# Nanobody mutations against a phage gp6-like head-tail connector protein

The target was the phage gp6-like head-tail connector protein from Eubacterium.

Target sequence: MNIESKDVVKRLETLGYTLNDIDNGLLKLVINGVEQYIKNFCYIFDIPTELYFVAVDMAAGTLLRTKSSVGENVCDNIDFESDEIKSISEGDVSVTYNSDSSSSATAKYNALLDKLCNRDNELIAFRKLRW

Starting nanobody, numbered sequentially along the chain: QVQLQESGGGLVQAGGSLRLSCAASGSISGIVIMGWYRQAPGKQRELLASIYFGGQIDYADSVKDRFTISRDNAKNTVYLQINSLKPEDTAVYYCNSYTFTHHITFEVYWGQGTQVTVSS

Folding the sequences together gives this model.
Amino acid sequence: MNIESKDVVKRLETLGYTLNDIDNGLLKLVINGVEQYIKNFCYIFDIPTELYFVAVDMAAGTLLRTKSSVGENVCDNIDFESDEIKSISEGDVSVTYNSDSSSSATAKYNALLDKLCNRDNELIAFRKLRW
Amino acid sequence: QVQLQESGGGLVQAGGSLRLSCAASGSISGIVIMGWYRQAPGKQRELLASIYFGGQIDYADSVKDRFTISRDNAKNTVYLQINSLKPEDTAVYYCNSYTFTHHITFEVYWGQGTQVTVSS
Repeated sequence: MNIESKDVVKRLETLGYTLNDIDNGLLKLVINGVEQYIKNFCYIFDIPTELYFVAVDMAAGTLLRTKSSVGENVCDNIDFESDEIKSISEGDVSVTYNSDSSSSATAKYNALLDKLCNRDNELIAFRKLRW
Repeated sequence: QVQLQESGGGLVQAGGSLRLSCAASGSISGIVIMGWYRQAPGKQRELLASIYFGGQIDYADSVKDRFTISRDNAKNTVYLQINSLKPEDTAVYYCNSYTFTHHITFEVYWGQGTQVTVSS
């Protein structure tokens, strides 16, 4: 099945990020990239329904990473006190905190991006053998 | 490695027009997006327009009736036509490009910028 743009937009909104219409083309490109990544990693032609929301997370995370790399203050727009983000970021005890709150927010943001994007452990169960 | 060079900035009176150019060189075959940004003193960098490999174009609402992005593939150059200029359009204008390397990873390259100054 294919990743729907509306589901990625909704996922971004649950993280506190509102997608601007100027980025609609970027969203399409990110979705296509995530679909191709999963198909190549798993040696499959179609994305299984069991991976759909993993793929949505990867698309949301990739979009956020892209916007950050071009200088957008994405970190400032994310609600780090939401239950959704707290559940994602609390699994990483190796995160180093310091007294600078902007540094702490950056660390939480990077942990969020990692949890959204780095899903290879979940993809491995769906790999097909190649002849 | 992508190198980007902007040109076409300058001083212009309000109501005037400029055409900005961004010439790309180097390893350009992997470019999937080119975009124009501006940054006025003390303000955040603002995305104005993007053009995608497949030809899709996106504009910021603030400029879509005055600015036009276009591409000349033979020259590997992207243009920004900026019309009906206002003093608040005064900024350094930057071109950038994206190269996707592994479907979900990318490299972003920036030009040095070109100054646009609009006098009243």

All structures and binding effects described here were predicted by computation, and none was measured.

## CDR3 and CDR2 along target residues 22 to 37

The mutation I104M, in CDR3 of the starting design, left predicted affinity about unchanged. Isoleucine had packed against target G33, V34 and Y37, with a backbone hydrogen bond to target R65. Methionine kept V34 and Y37 and reached target M58, but gave up G33 and the hydrogen bond. These changes may have offset each other, and the starting design remained the current lead.

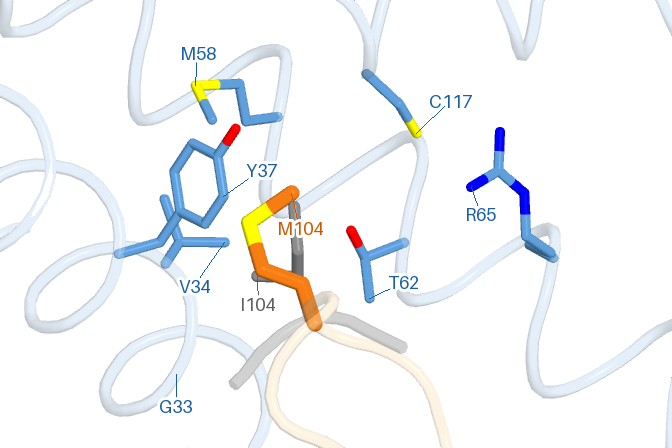
I104M near target G33, V34, Y37, M58 and R65, with the old side chain in gray, the new one in orange and target residues in blue. In every panel, a dashed line is a polar contact in that particular model; some don't hold up in repeat predictions, and the text doesn't count them.

D58N, in CDR2, was predicted to be severely damaging and was rejected. Aspartate had lain against target I22 and hydrogen-bonded to the backbone of target G25, whereas the asparagine design could not be placed reliably on the target. G25 lies at the start of a helix, where exposed backbone amides often favor a negative charge, so a neutral side chain may have been a poor substitute.

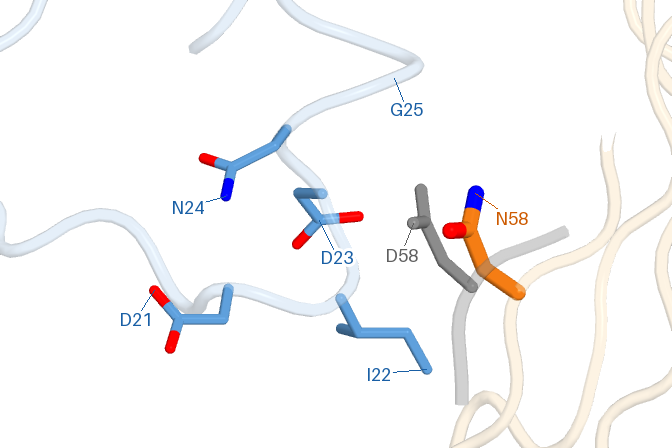
D58N beside target residues D21 to G25.

With F100W, in CDR3, predicted binding was stronger, and this design became the current lead. Phenylalanine had rested on target L29, and tryptophan kept that contact while extending to target G33. Glycine leaves a shallow hollow on a helix, which the broader ring probably covered better.

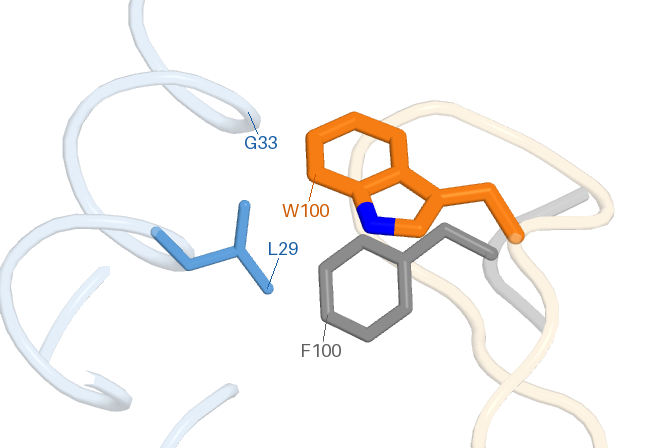
F100W with target L29 and G33.

## CDR3 from target V70 to Y37

N96R, at the base of CDR3, lowered predicted affinity sharply and was discarded. Both asparagine and arginine only grazed target V70. The binder's own Y37 gained contact with V70, but binder W100 lost its packing on target L29 and G33, suggesting that the long, charged side chain displaced the loop.

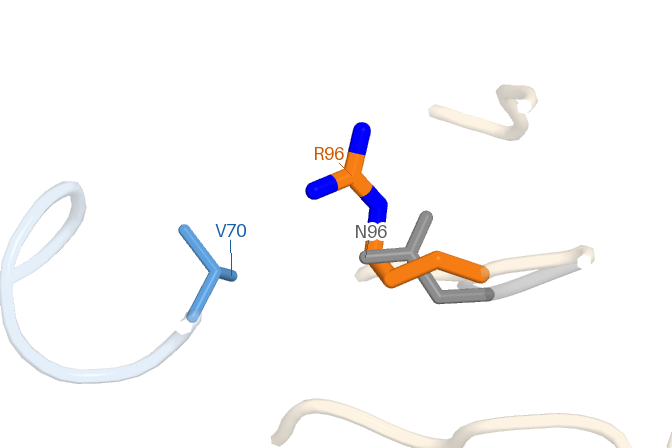
N96R near target V70.

The predicted effect of I104L was positive, making this design the current lead. In the F100W background, isoleucine had packed only on target V34 and Y37. Leucine retained both and recovered target G33 and the backbone hydrogen bond to target R65. Binder F106 also gained target L26, although binder H103 lost its packing on target G33, Q36 and Y37. Branching farther from the backbone may have seated leucine better than either isoleucine or unbranched methionine.

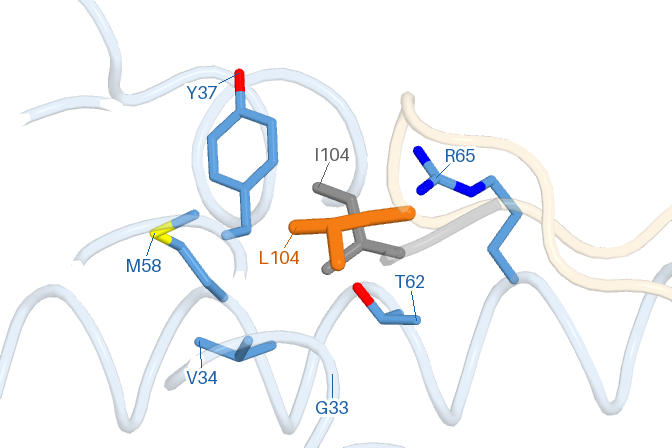
I104L among target G33, V34, Y37 and R65.

V108P, later in CDR3, gave much weaker predicted binding and was not retained. Proline kept valine's contact with target V70 and added target S69, but binder W100 lost target L29 and binder L104 lost target G33. Proline's restricted backbone probably altered the loop, at a cost that the local gain could not repay.

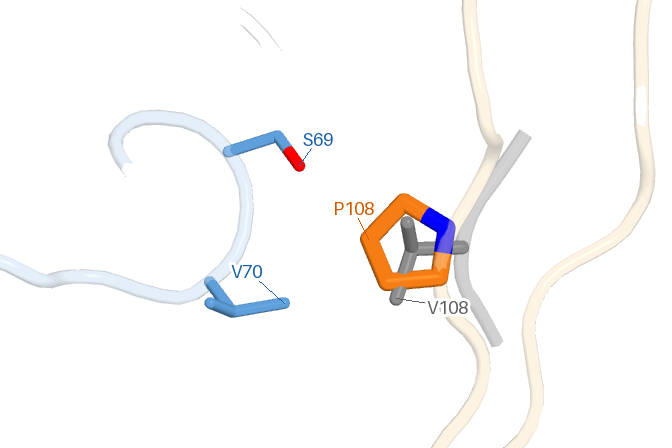
V108P against target S69 and V70.

For Y98N, also in CDR3, the predicted effect was strongly negative, and the current lead stood. Tyrosine had packed on target T66 and V70, while the asparagine design yielded no dependable binding geometry. A small polar amide presumably could not replace the ring's broad contact surface.

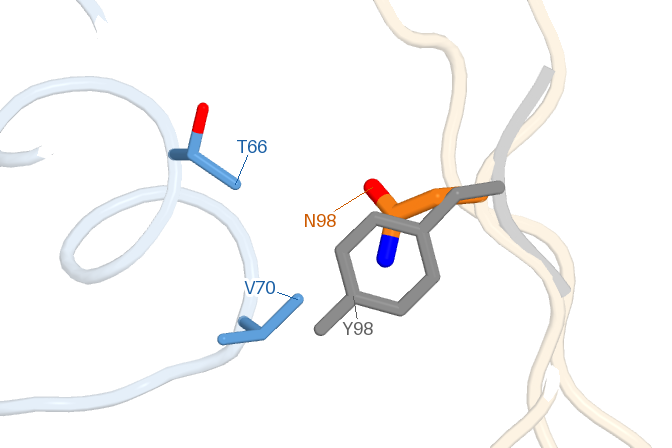
Y98N laid onto the earlier design's pose, with target T66 and V70.

## The surface around target L29

V32I, in CDR1, was predicted to be damaging and was dropped. Isoleucine touched target L29 just as valine had, but binder W100 no longer did. The extra carbon may have crowded a patch that the two binder residues shared.

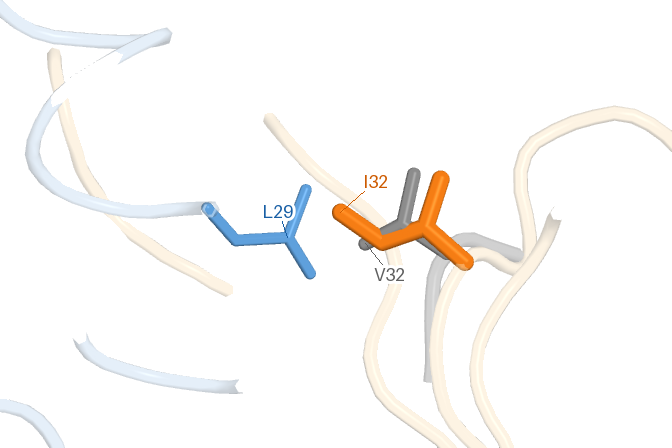
V32I next to target L29.

F106L, in CDR3, was predicted to be advantageous, and the current lead now carried F100W/I104L/F106L. Phenylalanine had contacted target L26, L29, V30 and T66, whereas leucine kept only L29 and T66. Lost contacts do not explain an improvement, though a somewhat smaller hydrophobic side chain may have fitted more easily between the target's helices.

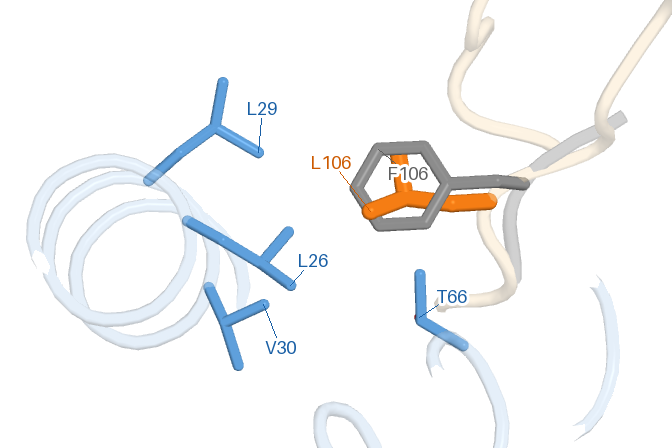
F106L with target L26, L29, V30 and T66.

## The CDR2 edge and the CDR3 contacts at target T66

Predicted affinity was lower with D58F, which was not kept. Phenylalanine packed on target I22, N24 and G25, and binder Y52 gained target L29, but aspartate's hydrogen bond to the G25 backbone disappeared. The added packing may explain why the penalty was milder than for D58N, while both results pointed to a preference for the carboxylate.

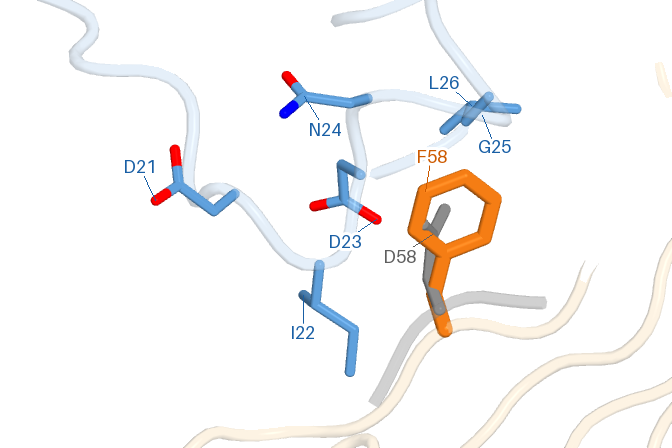
D58F beside target I22, N24 and G25.

L106A weakened predicted binding greatly and was set aside. Where leucine had packed on target L29 and T66, alanine merely brushed target T66 and S69. Binder H103 gained hydrogen bonds to target Y37 and R65, and binder V108 reached target S69, but these apparently could not make up for the missing hydrophobic bulk.

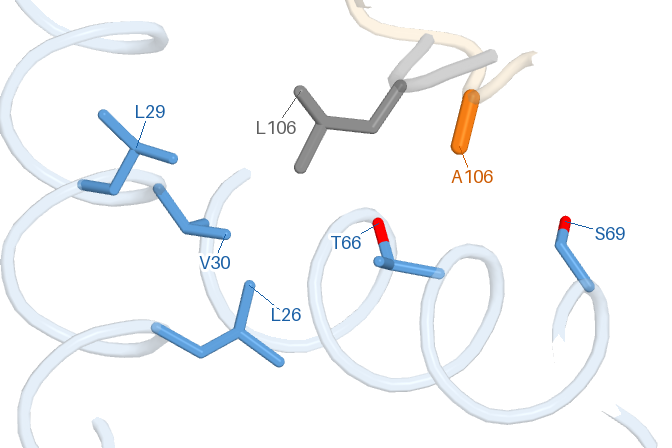
L106A near target L29, T66 and S69.

Q56E, in CDR2, was predicted to be tolerated, without displacing the current lead. Glutamine had made only glancing contact with target N24, G25 and K28, and glutamate formed a salt bridge with K28. Exposed ion pairs often gain little over their interactions with water, which may have been the case here.

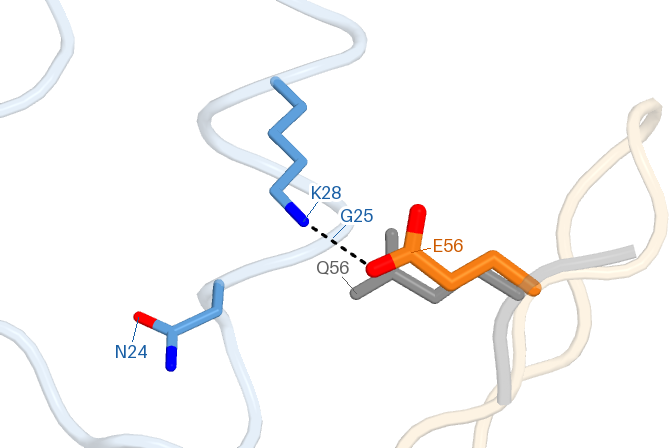
Q56E with target N24, G25 and K28.

Y98P was predicted to be highly damaging and was also discarded. It removed the ring that had covered target T66 and V70, and no reliable complex emerged. Proline could have distorted CDR3, but the similar result with asparagine suggested that losing the tyrosine was the common cause.

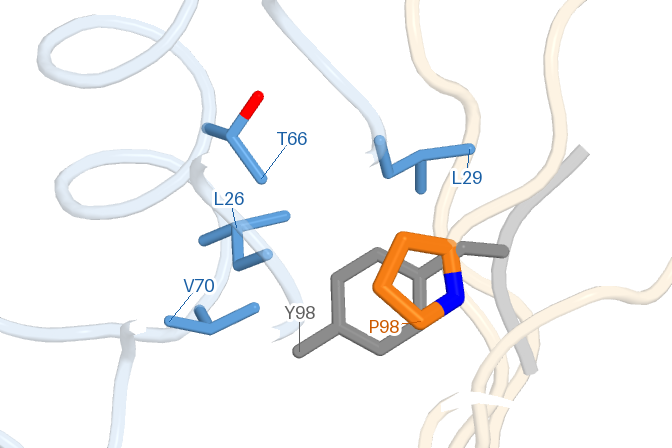
Y98P near target L26, L29, T66 and V70.

With Y59L, in CDR2, predicted affinity stayed about level, and the current lead was retained. Leucine, like tyrosine, lay at the fringe of target I22, so the aromatic ring seemed to contribute little to the interface.

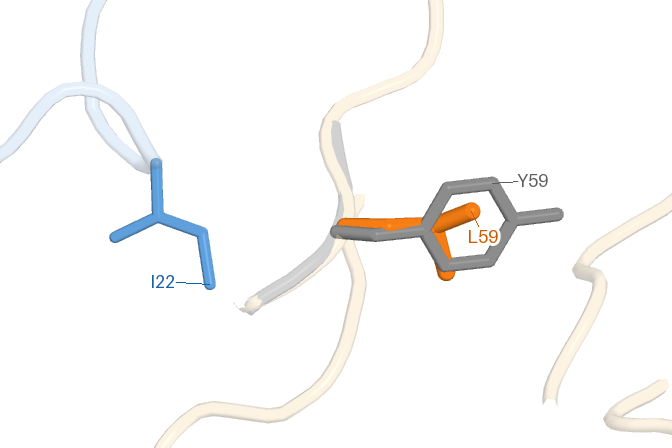
Y59L near target I22.

The predicted effect of Y59S was neutral, and it was not adopted. Serine kept the same marginal contact with target I22 despite being small and polar, implying that hydrophobic bulk was unnecessary here.

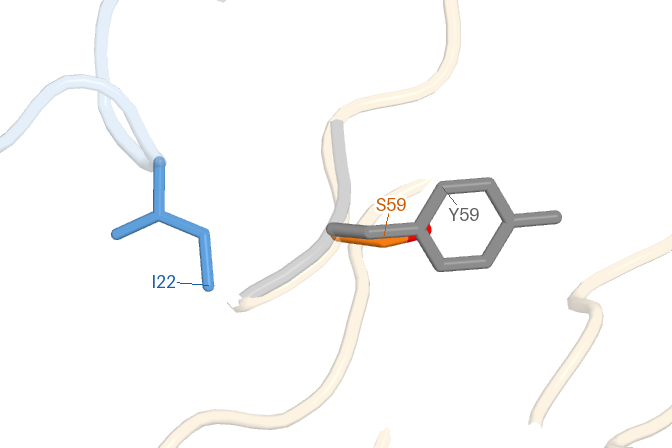
Y59S near target I22.

Y59H was likewise predicted to be tolerated and left the current lead in place. Histidine only skirted target I22. Such indifference to size and polarity was consistent with a side chain lying largely outside the binding surface.

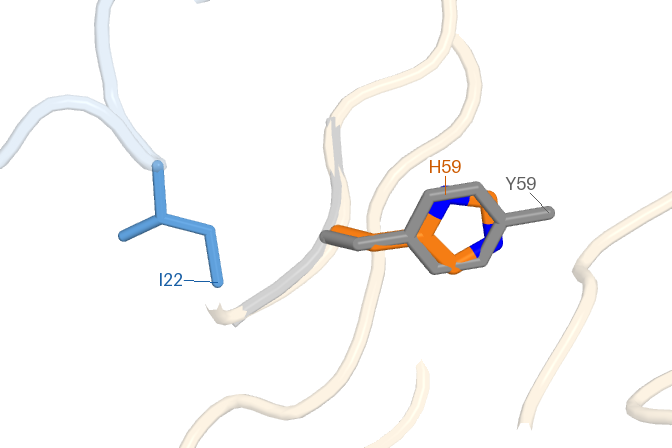
Y59H near target I22.

Q56D made no appreciable difference to predicted binding and was not carried forward. Aspartate replaced glutamine's faint contacts with a salt bridge to target K28, as glutamate had. Neither length of acidic side chain therefore appeared to gain anything from that pairing.

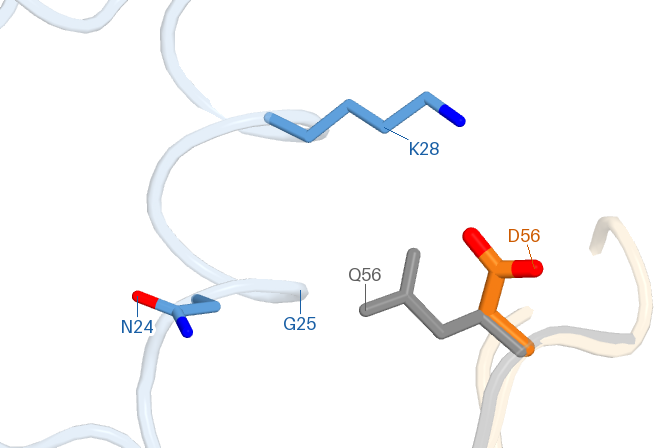
Q56D with target N24, G25 and K28.

For L106T, predicted affinity was far lower, and the current lead was unchanged. Threonine lost leucine's packing on target L29 and T66 and barely reached target T66 and S69. Binder W100 also lost target L29, and binder T105 lost a hydrogen bond to target R65. New contacts from binder Q56, H103 and V108, to target G25, Y37 and S69 respectively, did not compensate. As with alanine, the side chain was probably too short to fill the site.

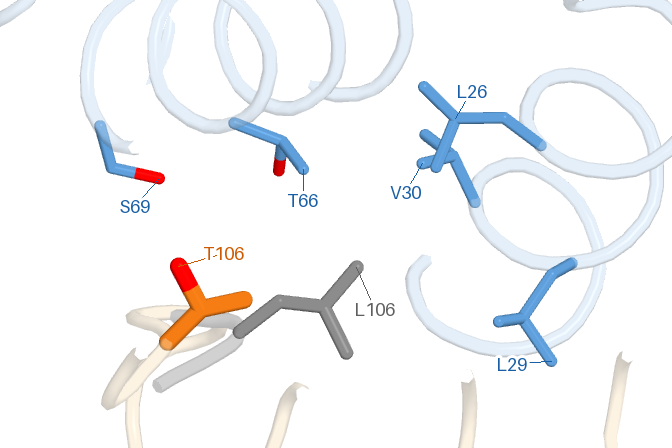
L106T near target L29, T66 and S69.

## The interface as a whole

The best design overall carried F100W/I104L/F106L. Its predicted binding was much stronger than that of the starting nanobody, and its interface was modelled with confidence.

Final sequence: QVQLQESGGGLVQAGGSLRLSCAASGSISGIVIMGWYRQAPGKQRELLASIYFGGQIDYADSVKDRFTISRDNAKNTVYLQINSLKPEDTAVYYCNSYTWTHHLTLEVYWGQGTQVTVSS

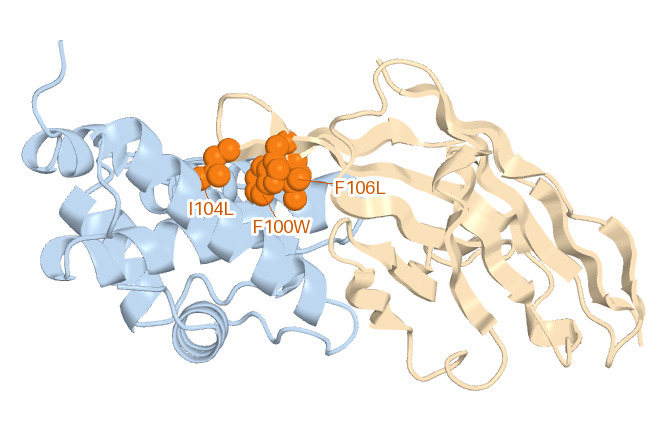
The final complex, with the target in pale blue, the binder in pale orange and the side chains that differ from the start as orange spheres.

The predictions favored a binder whose CDR3 laid well-fitted hydrophobic side chains across the target's helices. Tryptophan was preferred at binder position 100, where it finally covered target L29, V30, G33 and T62. Leucine was preferred at 104, against target G33, V34 and Y37 with a backbone hydrogen bond to R65, and at 106, against target L29 and T66. Binder position 98 favored its tyrosine over target T66 and V70, and position 32 favored valine beside target L29. In CDR2, position 58 favored aspartate at the backbone of target G25. Binder I33, L47, Y52, T105 and W110 also contacted the target, but were never varied.

The predictions argued against short side chains at binder position 106, replacing Y98 or D58, proline at 108, arginine at 96 and extra bulk at 32. Several of these mutations added contacts while disrupting the packing of W100 on target L29. Position 59 accepted varied chemistry, and a salt bridge from position 56 to target K28 brought no predicted benefit. Overall, the predictions favored a close hydrophobic fit in CDR3, with the aspartate in CDR2 preserved, over additional contacts at the edge of the interface.